# Fitting a minibinder to a charged face of the ribonuclease P protein

A surface that mixes positive charges, small polar groups and exposed aromatic rings asks several things of a binder at once. The charges need partners, the hydroxyls need hydrogen bonds in place of those they make with water, and the rings need covering. That is the problem posed by this site on the ribonuclease P protein component from Halanaerobiales.

The structures here are computed rather than measured, and so is every effect on binding, which reflects how a structure prediction model rates the interface.

Target sequence: MEGVEQGGKCVDSLKNSDFKRVYSKGKSLASRYLVLYYYPNNLDKNRIGFSISKRVGKAVVRNKLRRRLKEIIRLTDNIKSGYDLVFIGRKPSVSLDYHDLKKDVHQLLKRARLLGRRCLL

Starting 65-residue minibinder: QEEEEEEEALEDLKDIAEQILTYFPGDIGEFMKVFQNMINNDIFPGLSKKKGKKFLYYLIKKLLQ

A model of the two together, with the target as the first chain:
């Protein structure tokens, strides 16, 4: 599926070499639940990676968290373009419901100044 | 309670370090810089920067053996 968002930005998956660059050169912010790394990629799109350790939970739990993070990012239509992003899942994140997880993701993106305005001035 | 918070922070640090290390095969120096920056940015609340750095060196020695 992953349809093209009208007026939105393309979001691709990061490759392994991109993770190293983002961790090495990027900036990081954290909450109790997630760590966010971000770095400019000089493209007209964003690329998103998720890192969720086996210590966070069993595969079903980790896949659920990954899917929810992917959904939150896909539905956030005002993320500034041209960045590689990595979200690292911390163990407490598996206890959040979807609303609180989305709030945490948006707060991190806002703190990183990666959220734009929906209306242009 | 401080000891419990510190123990949880050390486990969190270990978990994240193990995840990130997989992207730095043969690049221990660069990995160390990435993780020292995390500690300096207070990614691990409840863990002093001195203790975090000490644990990081311990973890690296274990992973390299």
């Amino acid at each position: 599926m992953e349809g093209v968002e009208q007026g939105g930005k393309c979001v691709d998956s990061l490759k392994n070499s991109d993770f190293k660059r983002v961790y090495s050169k990027g900036k990081s912010l954290a909450s109790r639940y997630l760590v966010l790394y971000y770095y400019p990629n000089n493209l007209d799109k964003n690329r998103i990676g998720f890192s969720i350790s086996k210590r966070v939970g069993k595969a079903v739990v980790r896949n659920k968290l990954r899917r929810r993070l992917k959904e939150i990012i896909r539905l956030t239509d005002n993320i500034k373009s041209g960045y590689d992003l990595v979200f690292i899942g911390r163990k407490p994140s598996v206890s959040l419901d979807y609303h609180d997880l989305k709030k945490d993701v948006h707060q991190l993106l806002k703190r990183a100044r990666l959220l734009g305005r929906r209306c242009l001035l | 309670q401080e000891e419990e918070e510190e123990e949880e922070a050390l486990e969190d640090l270990k978990d994240i370090a193990e995840q990130i290390l997989t992207y730095f095969p043969g690049d221990i120096g660069e990995f160390m810089k990435v993780f020292q920056n995390m500690i300096n940015n207070d990614i691990f609340p409840g863990l002093s920067k001195k203790k975090g750095k000490k644990f990081l060196y311990y973890l690296i020695k274990k992973l390299l053996q």

The binder's first helix sets Glu11 and Asp12 against target Arg55 and Arg90, while its Asp15 and Gln19 form hydrogen bonds around target Ser51 and Ser53. Binder Ile20, Tyr23, Phe24 and Val34 gather around the target's own Tyr23. Each variant is made from, and compared with, the best design so far, called the parent.

## 1. K33R

Binder Lys33, in helix 2, has no steady contact with the target. The variant is superior by the score and becomes the parent.

Arg33 finds no lasting partner either, and binder Glu30 stops packing against target Ser24. The contacts do not explain the gain.

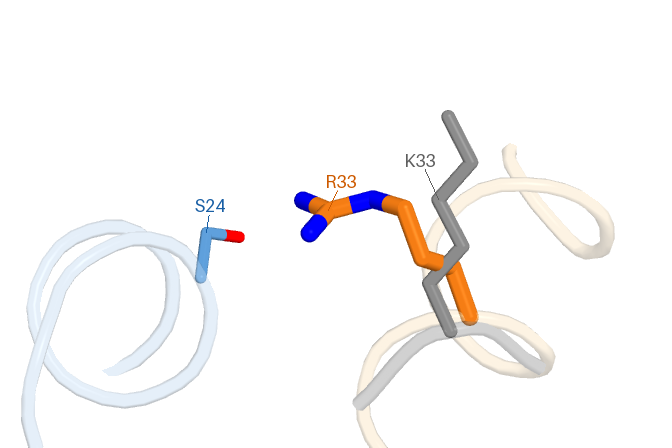
K33R near target Ser24, with the old side chain in gray, the new one in orange and the target in blue. The close-ups each come from a single predicted structure, whose polar contacts are dashed; only those that persist from model to model count as bonds in the text.

## 2. M38Q

Binder Met38, also in helix 2, rests against target Tyr37. Replacing it is predicted to be very harmful, so the parent stays.

Gln38 still meets that ring, but binder Val34 leaves target Tyr23 and binder Asn41 loses its hydrogen bond to target Ser28, despite some new packing elsewhere. A polar amide may fit poorly where methionine's oily chain sits, unsettling its neighbors.

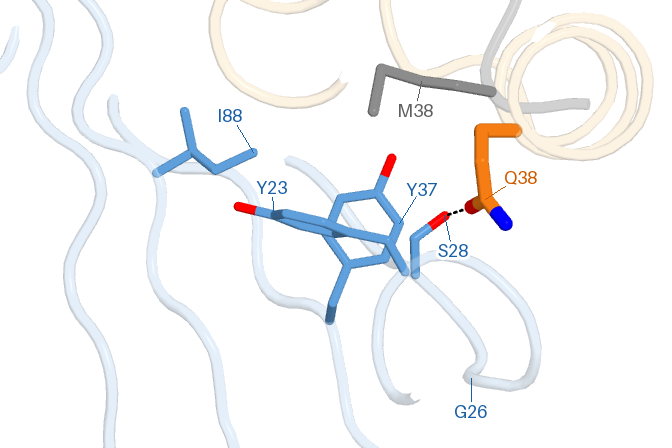
M38Q among target Tyr23, Ser28, Tyr37 and Ile88.

## 3. M38Q/K61R

The same replacement beside target Tyr37 now comes with one at binder Lys61, a helix 3 residue without a steady target partner. This pair is far inferior by the score and is dropped.

Gln38 touches target Tyr37 and hydrogen-bonds to target Ser28. However, binder Asn41 loses its own bond to that serine, and the backbone of binder Ile43 lets go of target Arg90. M38Q alone could account for the result.

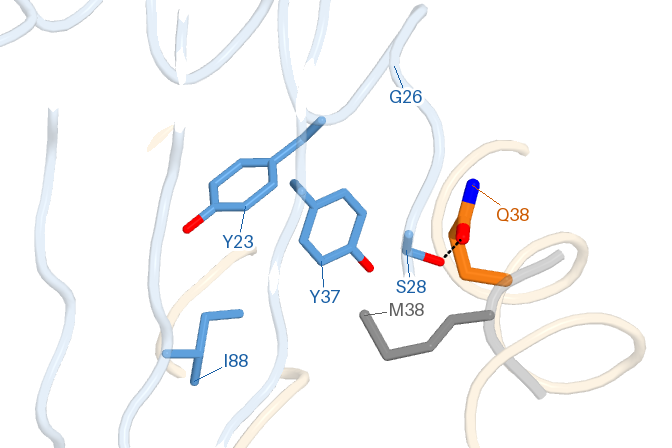
M38Q in this variant, with target Tyr23, Ser28, Tyr37 and Ile88.

## 4. M32R/M38Q

Both positions lie in binder helix 2, where Met32 makes no regular target contact and Met38 leans on target Tyr37. The prediction is again of great harm, and neither replacement is kept.

Gln38 now hydrogen-bonds to the tyrosine, while the bonds from binder Asn41 and Ile43 disappear as before. Giving the amide a partner apparently does not make up for the disturbance.

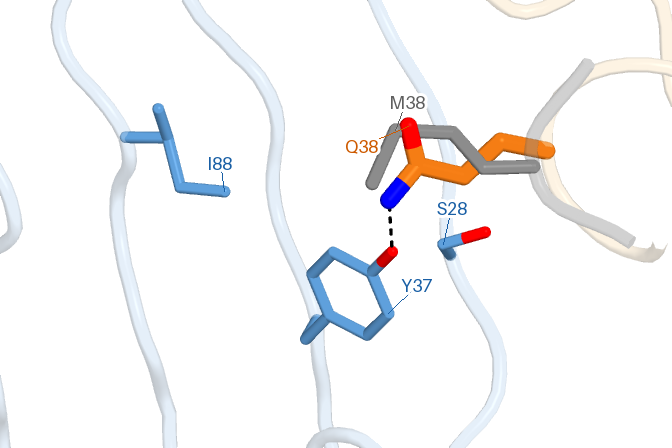
M38Q beside target Ser28, Tyr37 and Ile88.

## 5. D15H/R33Q/N41V

In binder helix 1, Asp15 hydrogen-bonds to target Ser53 and lies against target Arg55. Binder Arg33 has no steady partner, and loop residue Asn41 bonds to target Ser28. By the score, the variant is far inferior to the parent, which stands.

His15 keeps only the arginine contact, Val41 just grazes its serine, and binder Met38 leaves target Tyr37. Losing the serine hydrogen bonds and an acid beside an arginine is a plausible cause, though the replacements cannot be separated.

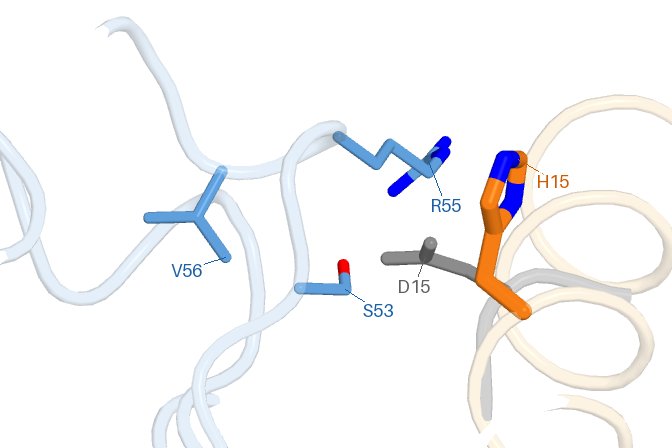
D15H with target Ser53, Arg55 and Val56.

## 6. G26N/G46A

These glycines sit in binder loops, neither in steady contact with the target. Together the replacements are predicted to be harmful and are discarded.

The new side chains gain no partners. Binder Asp27 loses its salt bridge to target Lys20, and hydrogen bonds from binder Gln19 to target Ile52 and from binder Ile43 to target Arg90 vanish. Glycine permits unusual backbone angles, so a loop may have changed shape.

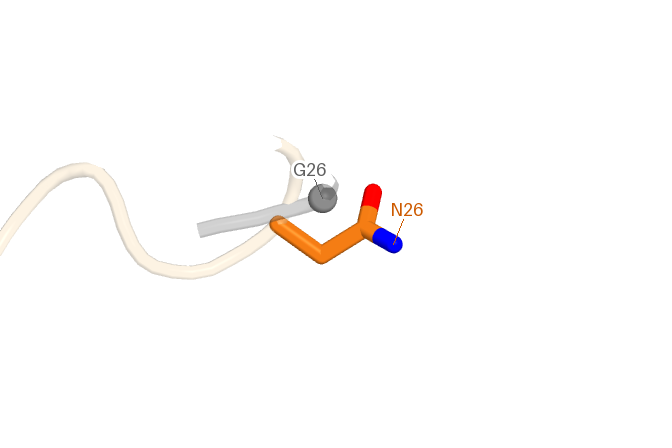
G26N, with no target residue close enough to draw.

## 7. D42G/K53F

Binder Asp42, in a loop, and Lys53, in helix 3, both lack lasting target contacts. The pair is predicted to be harmless but brings no gain, leaving the parent in place.

Neither new residue engages the target, which probably explains the indifference.

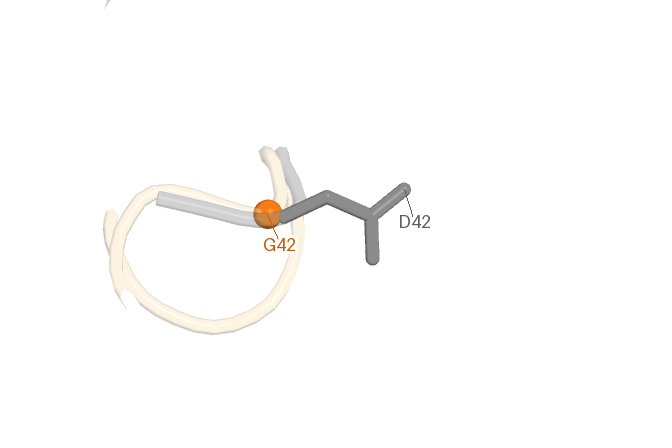
D42G, with no target residue within drawing distance.

## 8. Y23V/M38I

The binder's Tyr23, in helix 1, nestles against target Asn16, Phe19 and Tyr23, while binder Met38 meets target Tyr37. The result is far inferior by the score and is set aside.

Val23 touches target Phe19, Lys20 and Tyr23 but misses Asn16, and Ile38 retains methionine's contact. These shorter, branched side chains may fill the space less well, and valine is a poor helix former. Either replacement could be responsible.

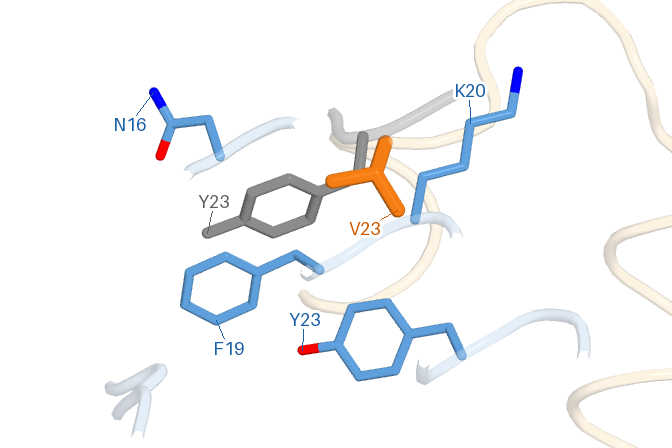
Y23V against target Asn16, Phe19, Lys20 and Tyr23.

## 9. E11A/N41D/F55M

Binder Glu11 forms a salt bridge with target Arg55, binder Asn41 bonds to target Ser28, and Phe55, in binder helix 3, has no steady target contact. This combination is predicted to be helpful and becomes the parent.

Ala11 only brushes the arginine, but binder Glu8 takes over the salt bridge. Asp41 keeps the serine bond, and binder Asp15 gains one to the backbone of target Lys54. Some contacts lapse, including binder Met38 with target Tyr37. Helix 1 may be seated more favorably, although no single replacement can claim the credit.

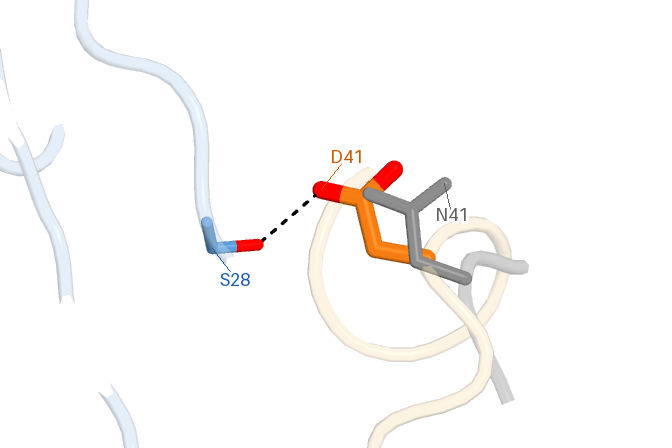
N41D next to target Ser28.

## 10. A17G/K61R

Neither Ala17, in binder helix 1, nor Lys61, in helix 3, consistently touches the target. The score rates this variant superior, and both replacements carry forward.

Gly17 and Arg61 make no steady target contacts either, so the interface offers no explanation.

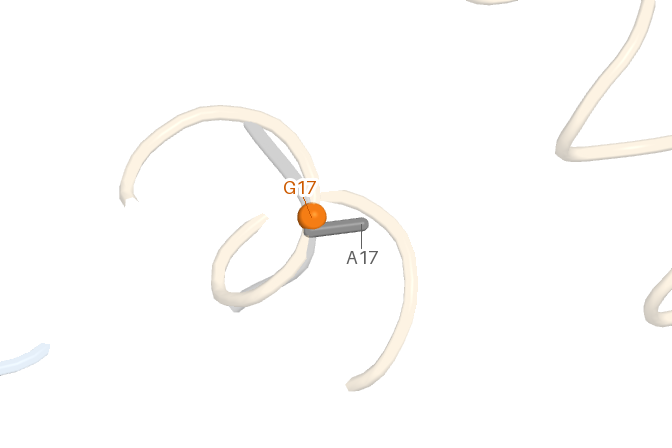
A17G, with no target residue near enough to show.

## 11. E30N/D41Q

Glu30, in binder helix 2, packs against and hydrogen-bonds to target Ser24, while binder Asp41 bonds to target Ser28. The variant is inferior by the score and is not kept.

Gln41 preserves its bond, but Asn30 hardly reaches its serine, and binder Ile43 slips off target Val35. The shorter reach may matter, as may removing acids that face a positively charged target.

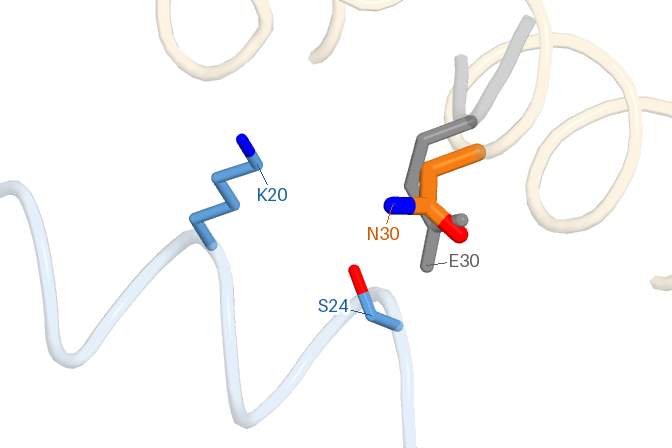
E30N with target Lys20 and Ser24.

## 12. I43A

Binder Ile43 extends from a loop onto target Ala30 and Val35, and its backbone hydrogen-bonds to target Arg90. Trimming it is predicted to be very harmful, so the isoleucine remains.

Ala43 makes only glancing contact with target Ala30 and Arg90. The larger hydrophobic side chain probably anchors the loop on this patch.

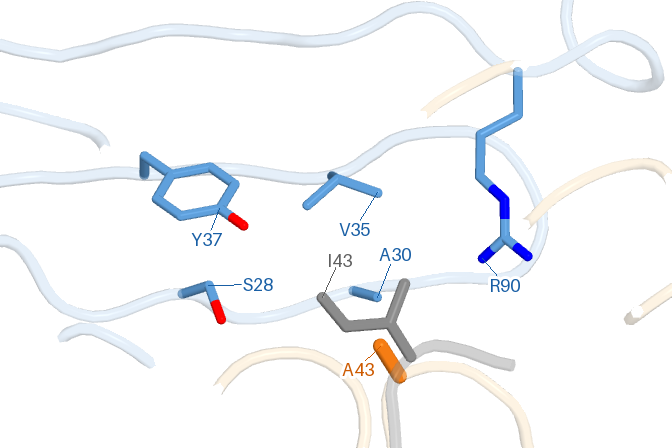
I43A near target Ala30, Val35, Tyr37 and Arg90.

## 13. F44Y/L59I

Binder Phe44, next along that loop, skims target Arg90, while Leu59, in binder helix 3, has no steady target partner. The replacements are predicted to be helpful and give a new parent.

Tyr44 touches the arginine just as lightly, and Ile59 gains no contact. The source of the improvement is not evident from the interface.

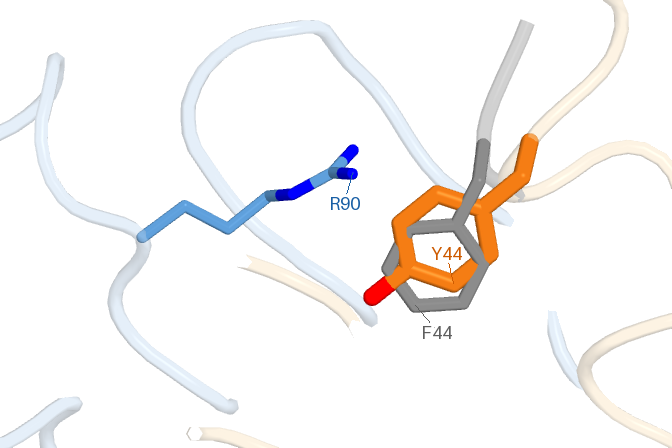
F44Y beside target Arg90.

## 14. Q19R/V34R

Gln19, in binder helix 1, hydrogen-bonds to target Ser51 and the backbone of target Ile52. Val34, in binder helix 2, lies against target Tyr23 and Ser24. Far inferior by the score, this variant is rejected.

The binder can no longer be placed reliably, so there are no new contacts to interpret. Crowding or charge repulsion from either arginine is a reasonable guess.

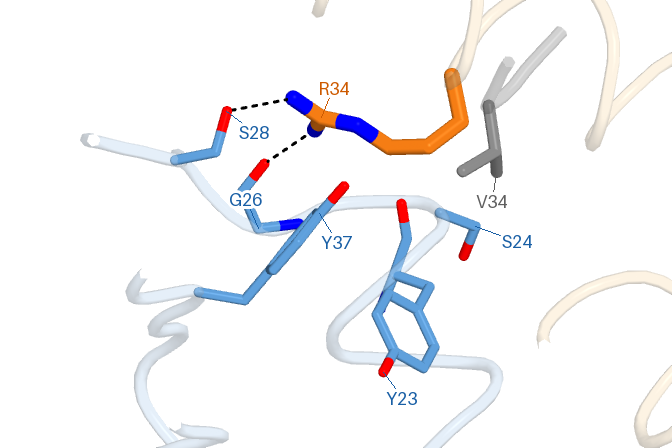
V34R with target Tyr23, Ser24, Ser28 and Tyr37.

## 15. Q19D/G26N

Binder Gln19, the partner of target Ser51 and Ile52, changes along with binder Gly26, which has no steady target contact. The variant is about level by the score, and the parent is retained.

Asp19 keeps the serine bond but loses the backbone one, and binder Asp41 releases target Ser28. Meanwhile, binder Asp42 engages target Ala30 and forms a salt bridge with target Arg111. Gains and losses may cancel.

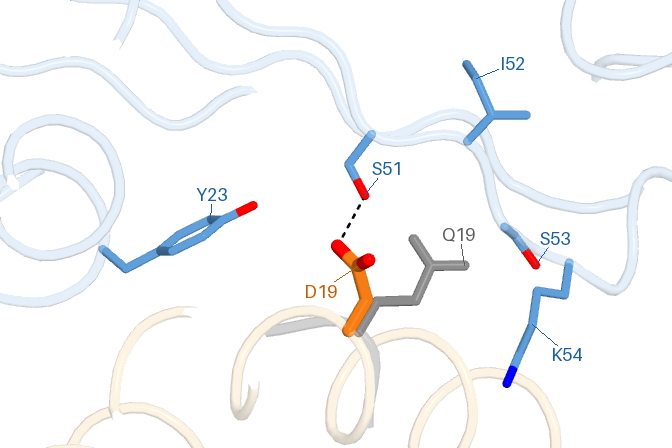
Q19D alongside target Ser51, Ile52, Ser53 and Lys54.

## 16. E8G

In the parent, Glu8 of binder helix 1 holds the salt bridge to target Arg55. Its replacement is predicted to be very harmful and is not adopted.

Gly8 makes no steady target contact. Binder Asp15 picks up the salt bridge but loses its bond to the backbone of target Lys54, and binder Asp41 parts from target Ser28. The substitute bridge seems insufficient, and glycine may also loosen the helix here.

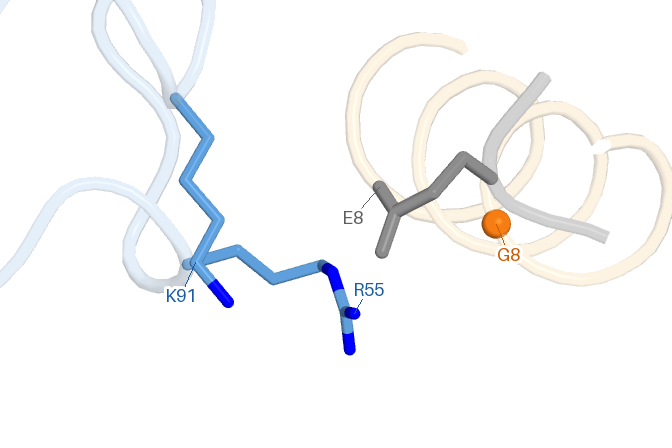
E8G with target Arg55 and Lys91.

## What this target wants

The best design is variant 13, far superior to the start by the score and with a confidently predicted interface. It carries E11A/A17G/K33R/N41D/F44Y/F55M/L59I/K61R.

Final sequence: QEEEEEEEALADLKDIGEQILTYFPGDIGEFMRVFQNMINDDIYPGLSKKKGKKMLYYIIRKLLQ

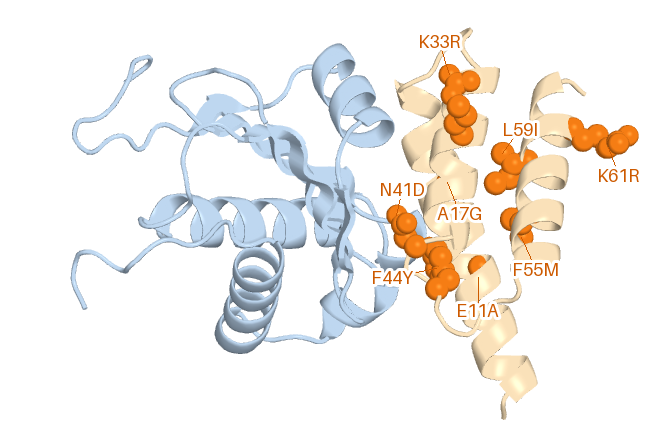
The final complex, with the target in pale blue, the binder in pale orange and side chains that differ from the start as orange spheres.

The predictions favor acids facing the target's basic residues: binder Glu8 at target Arg55, binder Asp12 at target Arg90 and binder Asp27 at target Lys20. Of these, only Glu8 is tested by replacement. They also favor hydrogen-bonding side chains at the serines, with binder Asp15, Gln19, Glu30 and Asp41 meeting target Ser53, Ser51, Ser24 and Ser28, respectively.

For the nonpolar patches, the favored design keeps binder Ile20, Tyr23, Phe24 and Val34 around target Tyr23, and binder Ile16 on target Ile88. Single replacements support a substantial hydrophobic side chain at binder position 43, and methionine over glutamine at 38, even though Met38 ends without a steady target contact.

The clearest changes to avoid in the binder are E8G, M38Q and I43A. With less certainty, since they come in combinations, the predictions also disfavor arginine at 19 or 34, shrinking Tyr23, and removing the acids at 15, 30 or 41. Several computed gains come from positions with little or no target contact, so those are worth varying while the main contacts are preserved.